Biochemist: What are the two sequences?

Structural biologist: The target is a bacterial SHSP domain-containing protein: MGDLNSLKLRWLHGQLLDAASRHLATFSHVPHSAAWQPAVNAYRCDKCVRICVDLAGVDKSEIDLTIEPGRLRIRGRRSLPEPGAPHGRPVQVLAMEIDYGPFQRDVLLPCGVDVSRVTAEQKNGLLWIDLPLS

The starting nanobody, numbered sequentially along its chain, is: QVQLQESGGGLVQAGGSLRLSCAASGNISRFLNVGWYRQAPGKEREFVAGILGIGNPSYADSVKGRFTISRDNAKNTVYLQMNSLKPEDTAVYYCAVGNSVTGSGKVRSGYWGQGTQVTVSS

Co-folded model of the target and the binder:
């Protein structure tokens, strides 16, 4: 009976993994982990760190920024781009490579960030975050 | 732990001005954003004004041109100058600070004051 219970648990675990895989599109490059990570560039100047985050298609008001000791966390959600239904005809998916859904990226920060002087600006789908050092 | 206490509310005639202050018990310079929110009776709390760091302030459309937010980190205080007040500005005004914010500076998780009543008579 212990072997039967172990087999049932392993079978249930496999069904949960299969269900999660079916929720991710087979054309997505995101491994079956639940979230995607935006690409970043980070730059160090003498008195600041500048971070650029590729968030095309994401409104600045929907991007969550969290600054904790030593870490900047960027979270949010990108909606799946919708092609519409021109002239009432349904569209068929031929490729879906743009990451969508919830995203999160953590960036390590040096000591001495002056949090009250941080700025963020979004231009052309890129979020620029300036983190002055004290 | 940060405690916030708003002051400067009260009764004012339409067209008048008030300046709200938010005094913090802790160092507000450690917070990414400071902001003001308001809640009228029977309505949800809404964003009024905010500053992400030292970036340009953001304002709700309904208050642009009439309200000005500022922060004085040396005094641990946030201000809201309210000019040309209208009866629809009547609400409880809350100050908030946080390091979990939107990219536009709205507080998602942080510390909130108890609120101060602003009443604008016609």
């Amino acid at each position: 009976m212990g072997d039967l219970n172990s087999l049932k648990l392993r079978w249930l675990h496999g069904q949960l993994l299969d269900a999660a895989s079916r929720h991710l599109a087979t054309f997505s490059h995101v491994p079956h982990s639940a979230a995607w990570q935006p690409a970043v560039n980070a730059y160090r100047c003498d008195k600041c760190v500048r971070i650029c985050v590729d968030l095309a298609g994401v409104d600045k008001s929907e991007i969550d920024l969290t600054i904790e000791p030593g870490r900047l966390r960027i979270r949010g959600r990108r909606s799946l781009p919708e092609p519409g239904a021109p002239h009432g005809r349904p569209v068929q998916v031929l490729a879906m490579e743009i990451d969508y859904g919830p995203f999160q990226r953590d960036v390590l920060l040096p000591c001495g960030v002056d949090v009250s002087r941080v700025t963020a600006e979004q231009k052309n789908g890129l979020l620029w975050i300036d983190l002055p050092l004290s | 732990q940060v405690q916030l206490q708003e002051s400067g509310g009260g009764l004012v005639q339409a067209g008048g001005s008030l300046r709200l202050s938010c005094a913090a018990s802790g160092n507000i310079s450690r917070f990414l954003n400071v902001g003001w929110y308001r809640q009228a009776p029977g309505k949800e709390r809404e964003f009024v004004a905010g500053i992400l760091g030292i970036g340009n302030p953001s304002y709700a459309d309904s208050v642009k041109g009439r309200f000005t937010i500022s922060r004085d980190n040396a005094k641990n205080t946030v201000y809201l100058q309210m000019n040309s007040l209208k009866p629809e500005d009547t609400a409880v005004y809350y100050c908030a600070v946080g390091n979990s914010v939107t990219g536009s500076g709205k507080v998602r998780s942080g510390y909130w004051g108890q609120g101060t009543q602003v009443t604008v008579s016609s």

Structures and outcomes alike are computed, with every effect coming from a comparison of predicted interfaces, not from measurement.

Biochemist: Where does the nanobody sit?

Structural biologist: Its CDR3 lies along the target's Lys60 to Ile67, a short helix and a strand. CDR1 and CDR2 meet the target's Val115 to Ala120, a loop leading into another strand.

Biochemist: What does Ile54Ser do in CDR2?

Structural biologist: The predicted effect is strongly negative. Ile54 rests against the target's Arg117 and shares a backbone hydrogen bond with Ser116. With serine, no reliable binding mode emerges, perhaps because this design depends on that packing.

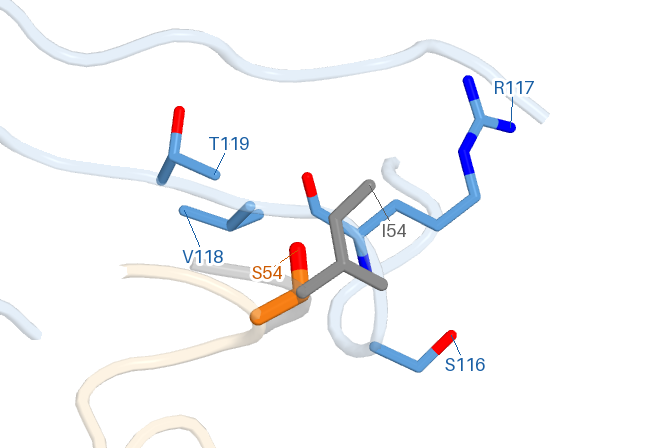
Ile54Ser beside Ser116 to Thr119, with the old side chain gray, the new one orange and target residues blue. These views use one predicted model apiece and draw its polar contacts as dashes; the text counts only contacts that most of the models share.

Biochemist: And Arg30Ser in CDR1?

Structural biologist: It is expected to reduce affinity sharply. Arg30 only grazes the target's Val115, so its contacts don't explain why the variant cannot be placed with confidence.

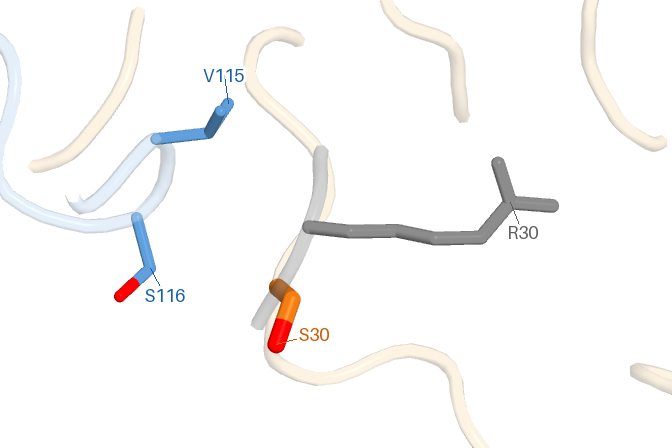
Arg30Ser near the target's Val115 and Ser116.

Biochemist: What about Ile54Arg with Asn99Lys in CDR3?

Structural biologist: The pair has a large negative predicted effect, and the complex becomes uncertain. Arginine puts positive charge where Ile54 meets the target's Arg117, while lysine replaces a residue whose backbone bonds to Ile67. Either could be responsible.

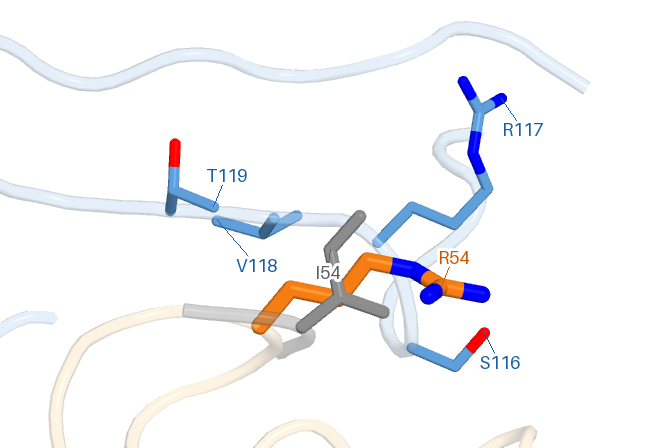
Ile54Arg with the target's Ser116 to Thr119.

Biochemist: How do Ser29Arg and Phe31Leu fare in CDR1?

Structural biologist: Expected affinity falls steeply. Ser29 hydrogen-bonds through its backbone to the target's Ser116, and Phe31 brushes Val115 and Ser116. The variant has no dependable placement, and the two changes can't be separated.

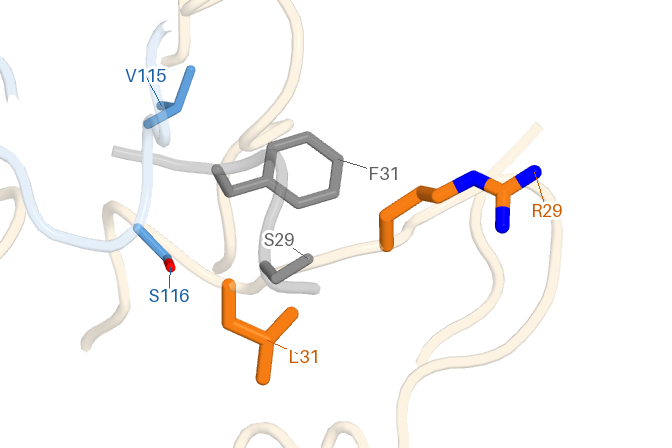
Ser29Arg and Phe31Leu, overlaid on the parent's pose, near the target's Val115 and Ser116.

Biochemist: And Ile54Leu with Ser100Asn in CDR3?

Structural biologist: Again the predicted effect is strongly negative, with no convincing complex. Leucine reshapes the side chain against the target's Arg117, and asparagine replaces a serine that touches and hydrogen-bonds to Thr66. Either fit might suffer.

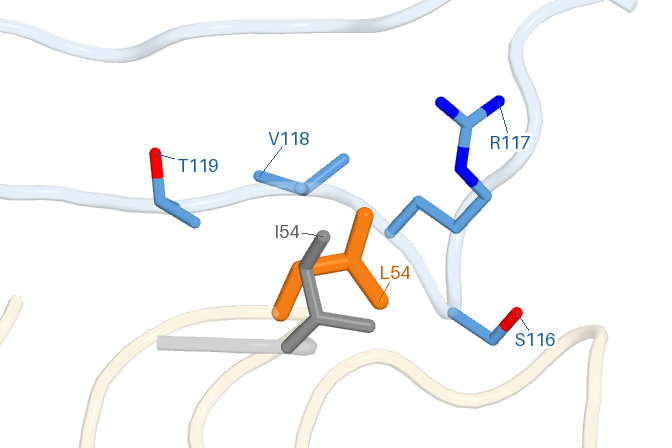
Ile54Leu, overlaid on the parent's pose, beside the target's Ser116 to Thr119.

Biochemist: What happens with Arg30Ser plus Gly103Leu in CDR3?

Structural biologist: This step is expected to enhance affinity, and the variant becomes the parent sequence. Gly103 offers only backbone bonds to the target's Lys60 and Ile63. Leucine keeps the Ile63 bond and nestles against Lys60, Ile63, Leu65, Ala120 and Leu127, a largely hydrophobic patch. Ser30 still just grazes Val115, and the binder's Leu52 and Arg108 give up some contacts. Since Arg30Ser alone fares badly, I infer that the leucine drives the gain.

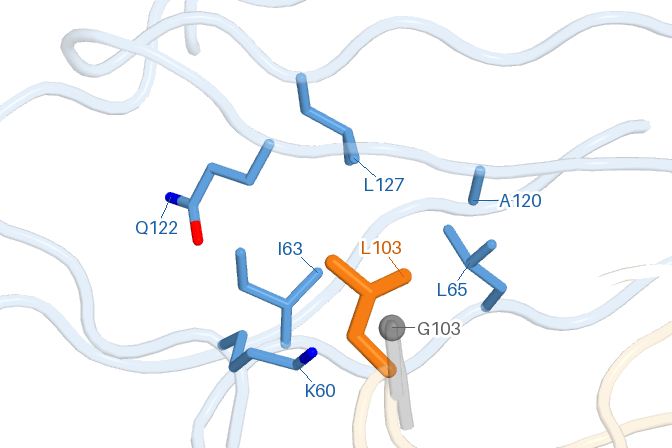
Gly103Leu among the target's Lys60, Ile63, Leu65, Ala120, Gln122 and Leu127.

Biochemist: What does Asn99Lys do by itself?

Structural biologist: It is expected to reduce affinity greatly. The parent's Asn99 bonds to the target's Ile67, backbone to backbone, whereas the variant finds no reliable placement. Lysine could in principle make that bond too, so the side chain presumably matters.

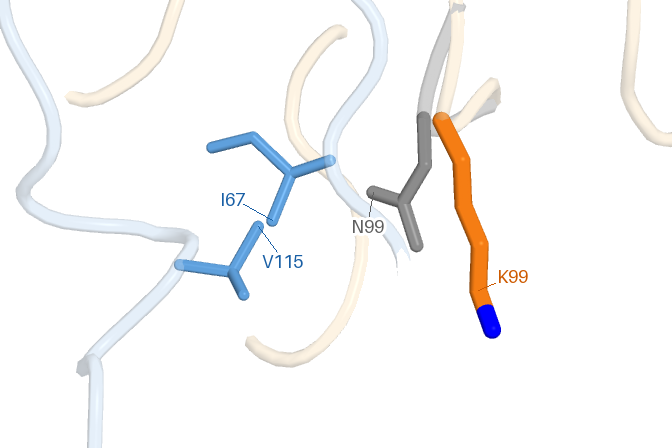
Asn99Lys near the target's Ile67 and Val115.

Biochemist: And Ile54Ser together with Gly55Ser?

Structural biologist: The predicted effect is positive, so both changes enter the parent sequence. Like isoleucine, Ser54 bonds through its backbone to the target's Ser116 and Val118 and touches Arg117. It gives up packing on Thr119 but adds a hydrogen bond to the Arg117 backbone. Ser55 bonds to the Ala120 backbone, where glycine has no lasting contact, while the binder's Ser29 loses one bond to Ser116.

Small hydroxyl side chains seem to suit this exposed backbone. The contrast with Ile54Ser alone could reflect Ser55, the parent's Leu103 and Ser30, or both.

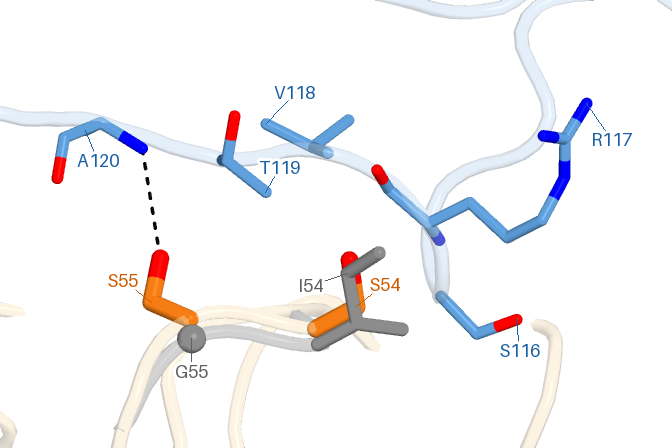
Ile54Ser and Gly55Ser along the target's Ser116 to Ala120.

Biochemist: What about Ser54Thr with Val101Tyr in CDR3?

Structural biologist: A large drop in affinity is expected. Tyr101 keeps valine's backbone bond to the target's Leu65, but Thr54 loses serine's bonds and merely skims Ser116. The binder's Asn56 bonds to Ala120 in place of Ser55. CDR2 appears to shift, though either change could cause that.

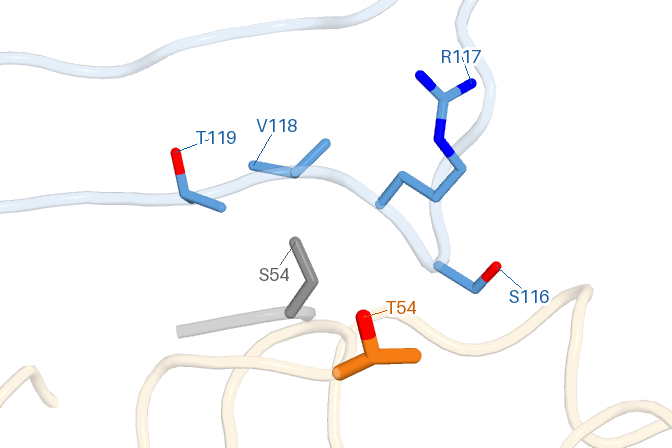
Ser54Thr beside the target's Ser116 to Thr119.

Biochemist: And Asn99Leu with Ser104Glu, both in CDR3?

Structural biologist: Their predicted effect is negative. Leu99 loses the backbone bond to the target's Ile67. Glu104 retains serine's contact with Ser61 and reaches Lys60, but also approaches the target's Asp59, a like charge. The lost bond and the repulsion are both plausible causes.

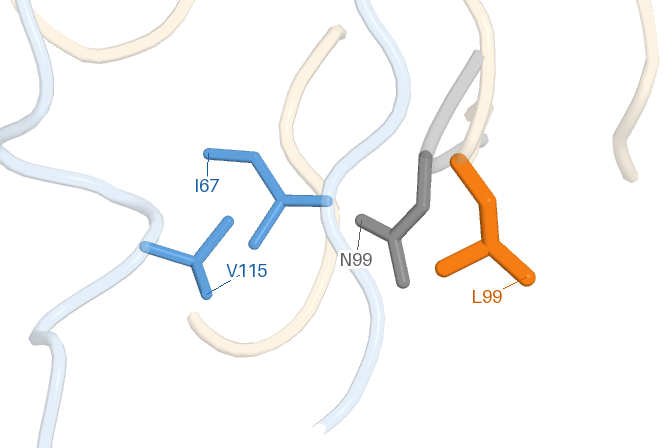
Asn99Leu near the target's Ile67 and Val115.

Biochemist: How about Gly53Asn in CDR2 with Leu103Trp?

Structural biologist: They are expected to reduce affinity severely, and the binding mode becomes uncertain. The parent's Gly53 lightly touches the target's Val115, Ser116 and Val118, while Leu103 fills the patch around Ile63, Leu65 and Leu127. Added bulk could crowd either place.

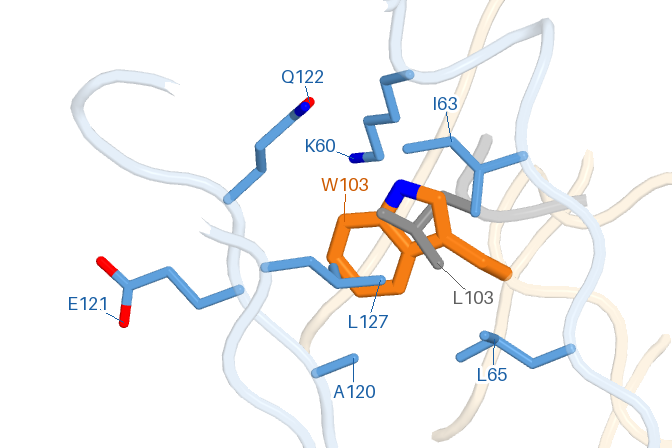
Leu103Trp among the target's Lys60, Ile63, Leu65, Ala120 to Gln122 and Leu127.

Biochemist: What does Asn99Ser do?

Structural biologist: Its predicted effect is strongly negative. Serine keeps the backbone bond to the target's Ile67, and the binder's Leu32 even gains contact with Leu65, so the contacts don't account for it. Asparagine may help shape CDR3.

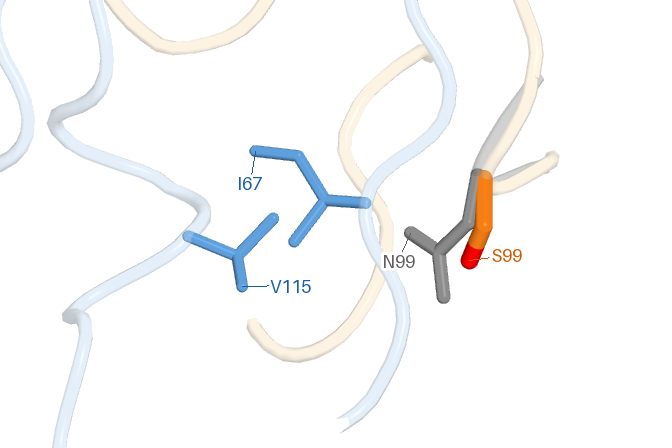
Asn99Ser near the target's Ile67 and Val115.

Biochemist: And Leu52Phe with Ser54Thr in CDR2?

Structural biologist: Expected affinity is much lower. Phe52 extends leucine's contact with the target's Ala120 to Leu65 and Thr119. However, Thr54 lacks serine's bond to the Arg117 backbone, and Ser55 loses its bond to Ala120. Those bonds may matter more than the extra packing.

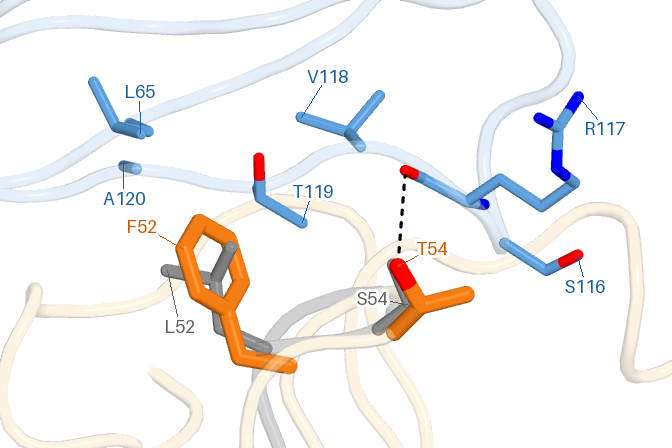
Leu52Phe and Ser54Thr with the target's Leu65 and Ser116 to Ala120.

Biochemist: What about Ser104Asp?

Structural biologist: This change is expected to enhance affinity and joins the parent sequence. Serine touches the target's Ser61, while aspartate touches Lys60 too, and the neighboring Leu103 gains a backbone bond to Lys60. A negative charge may suit that lysine, although no salt bridge is predicted. Being shorter than glutamate, aspartate may also stay clear of Asp59.

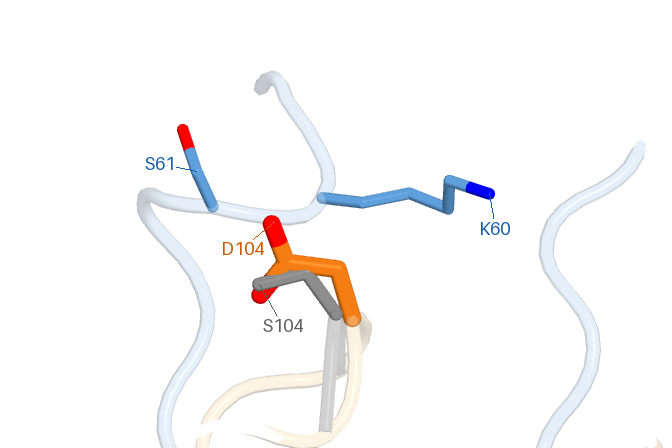
Ser104Asp beside the target's Lys60 and Ser61.

Biochemist: And Ser54Thr with Asn99Phe?

Structural biologist: The predicted effect is large and negative. Phe99 keeps the backbone bond to the target's Ile67. Thr54 holds on to Arg117 and Val118 but loses its bond to Ser116, and the binder's Asp104 slips off Lys60. Neither change can be singled out.

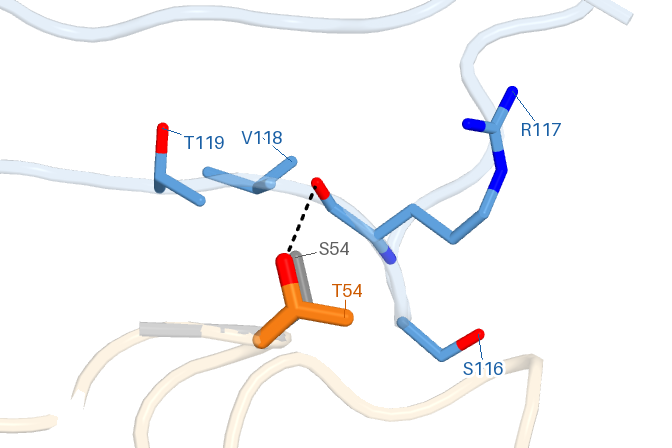
Ser54Thr against the target's Ser116 to Thr119.

Biochemist: Which design comes out best overall?

Structural biologist: The one carrying Arg30Ser, Ile54Ser, Gly55Ser, Gly103Leu and Ser104Asp. Its interface is confidently modelled, and its predicted binding is far better than at the start: QVQLQESGGGLVQAGGSLRLSCAASGNISSFLNVGWYRQAPGKEREFVAGILGSSNPSYADSVKGRFTISRDNAKNTVYLQMNSLKPEDTAVYYCAVGNSVTLDGKVRSGYWGQGTQVTVSS

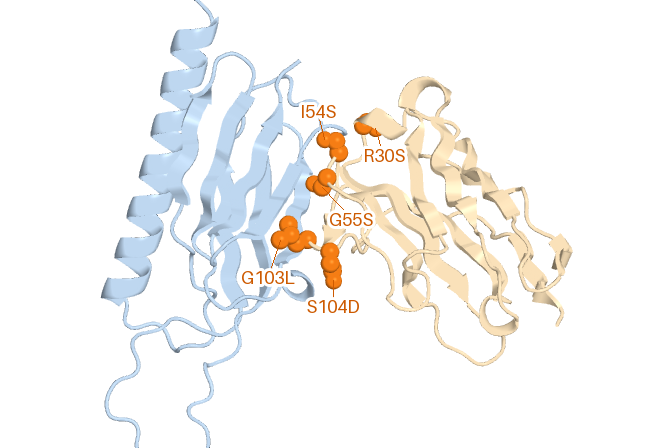
The final complex, with the target pale blue, the binder pale orange and the changed side chains as orange spheres.

Biochemist: So what does this target want from a binder?

Structural biologist: The predictions favor backbone pairing along two stretches. The binder's Asn99, Val101 and Leu103 bond to the target's Ile67, Leu65, Ile63 and Lys60, while Ser29 and Ser54 bond to Ser116, and Ser54 also to Val118.

Around that, they favor a medium hydrophobic side chain at binder position 103, a short acidic one at 104, and serines together at 54 and 55. The binder's Leu32 against Ile67 and Val118, Ser100 against Thr66, and Arg108's salt bridge to Asp64 persist from the start.

They argue against replacing Asn99. Threonine at 54 and added bulk at 52, 53, 101 or 103 also look unfavorable, though those appear only in paired changes. Context matters too: Ser30 and Ser54 each fare badly alone in the starting design, yet both belong to the best one.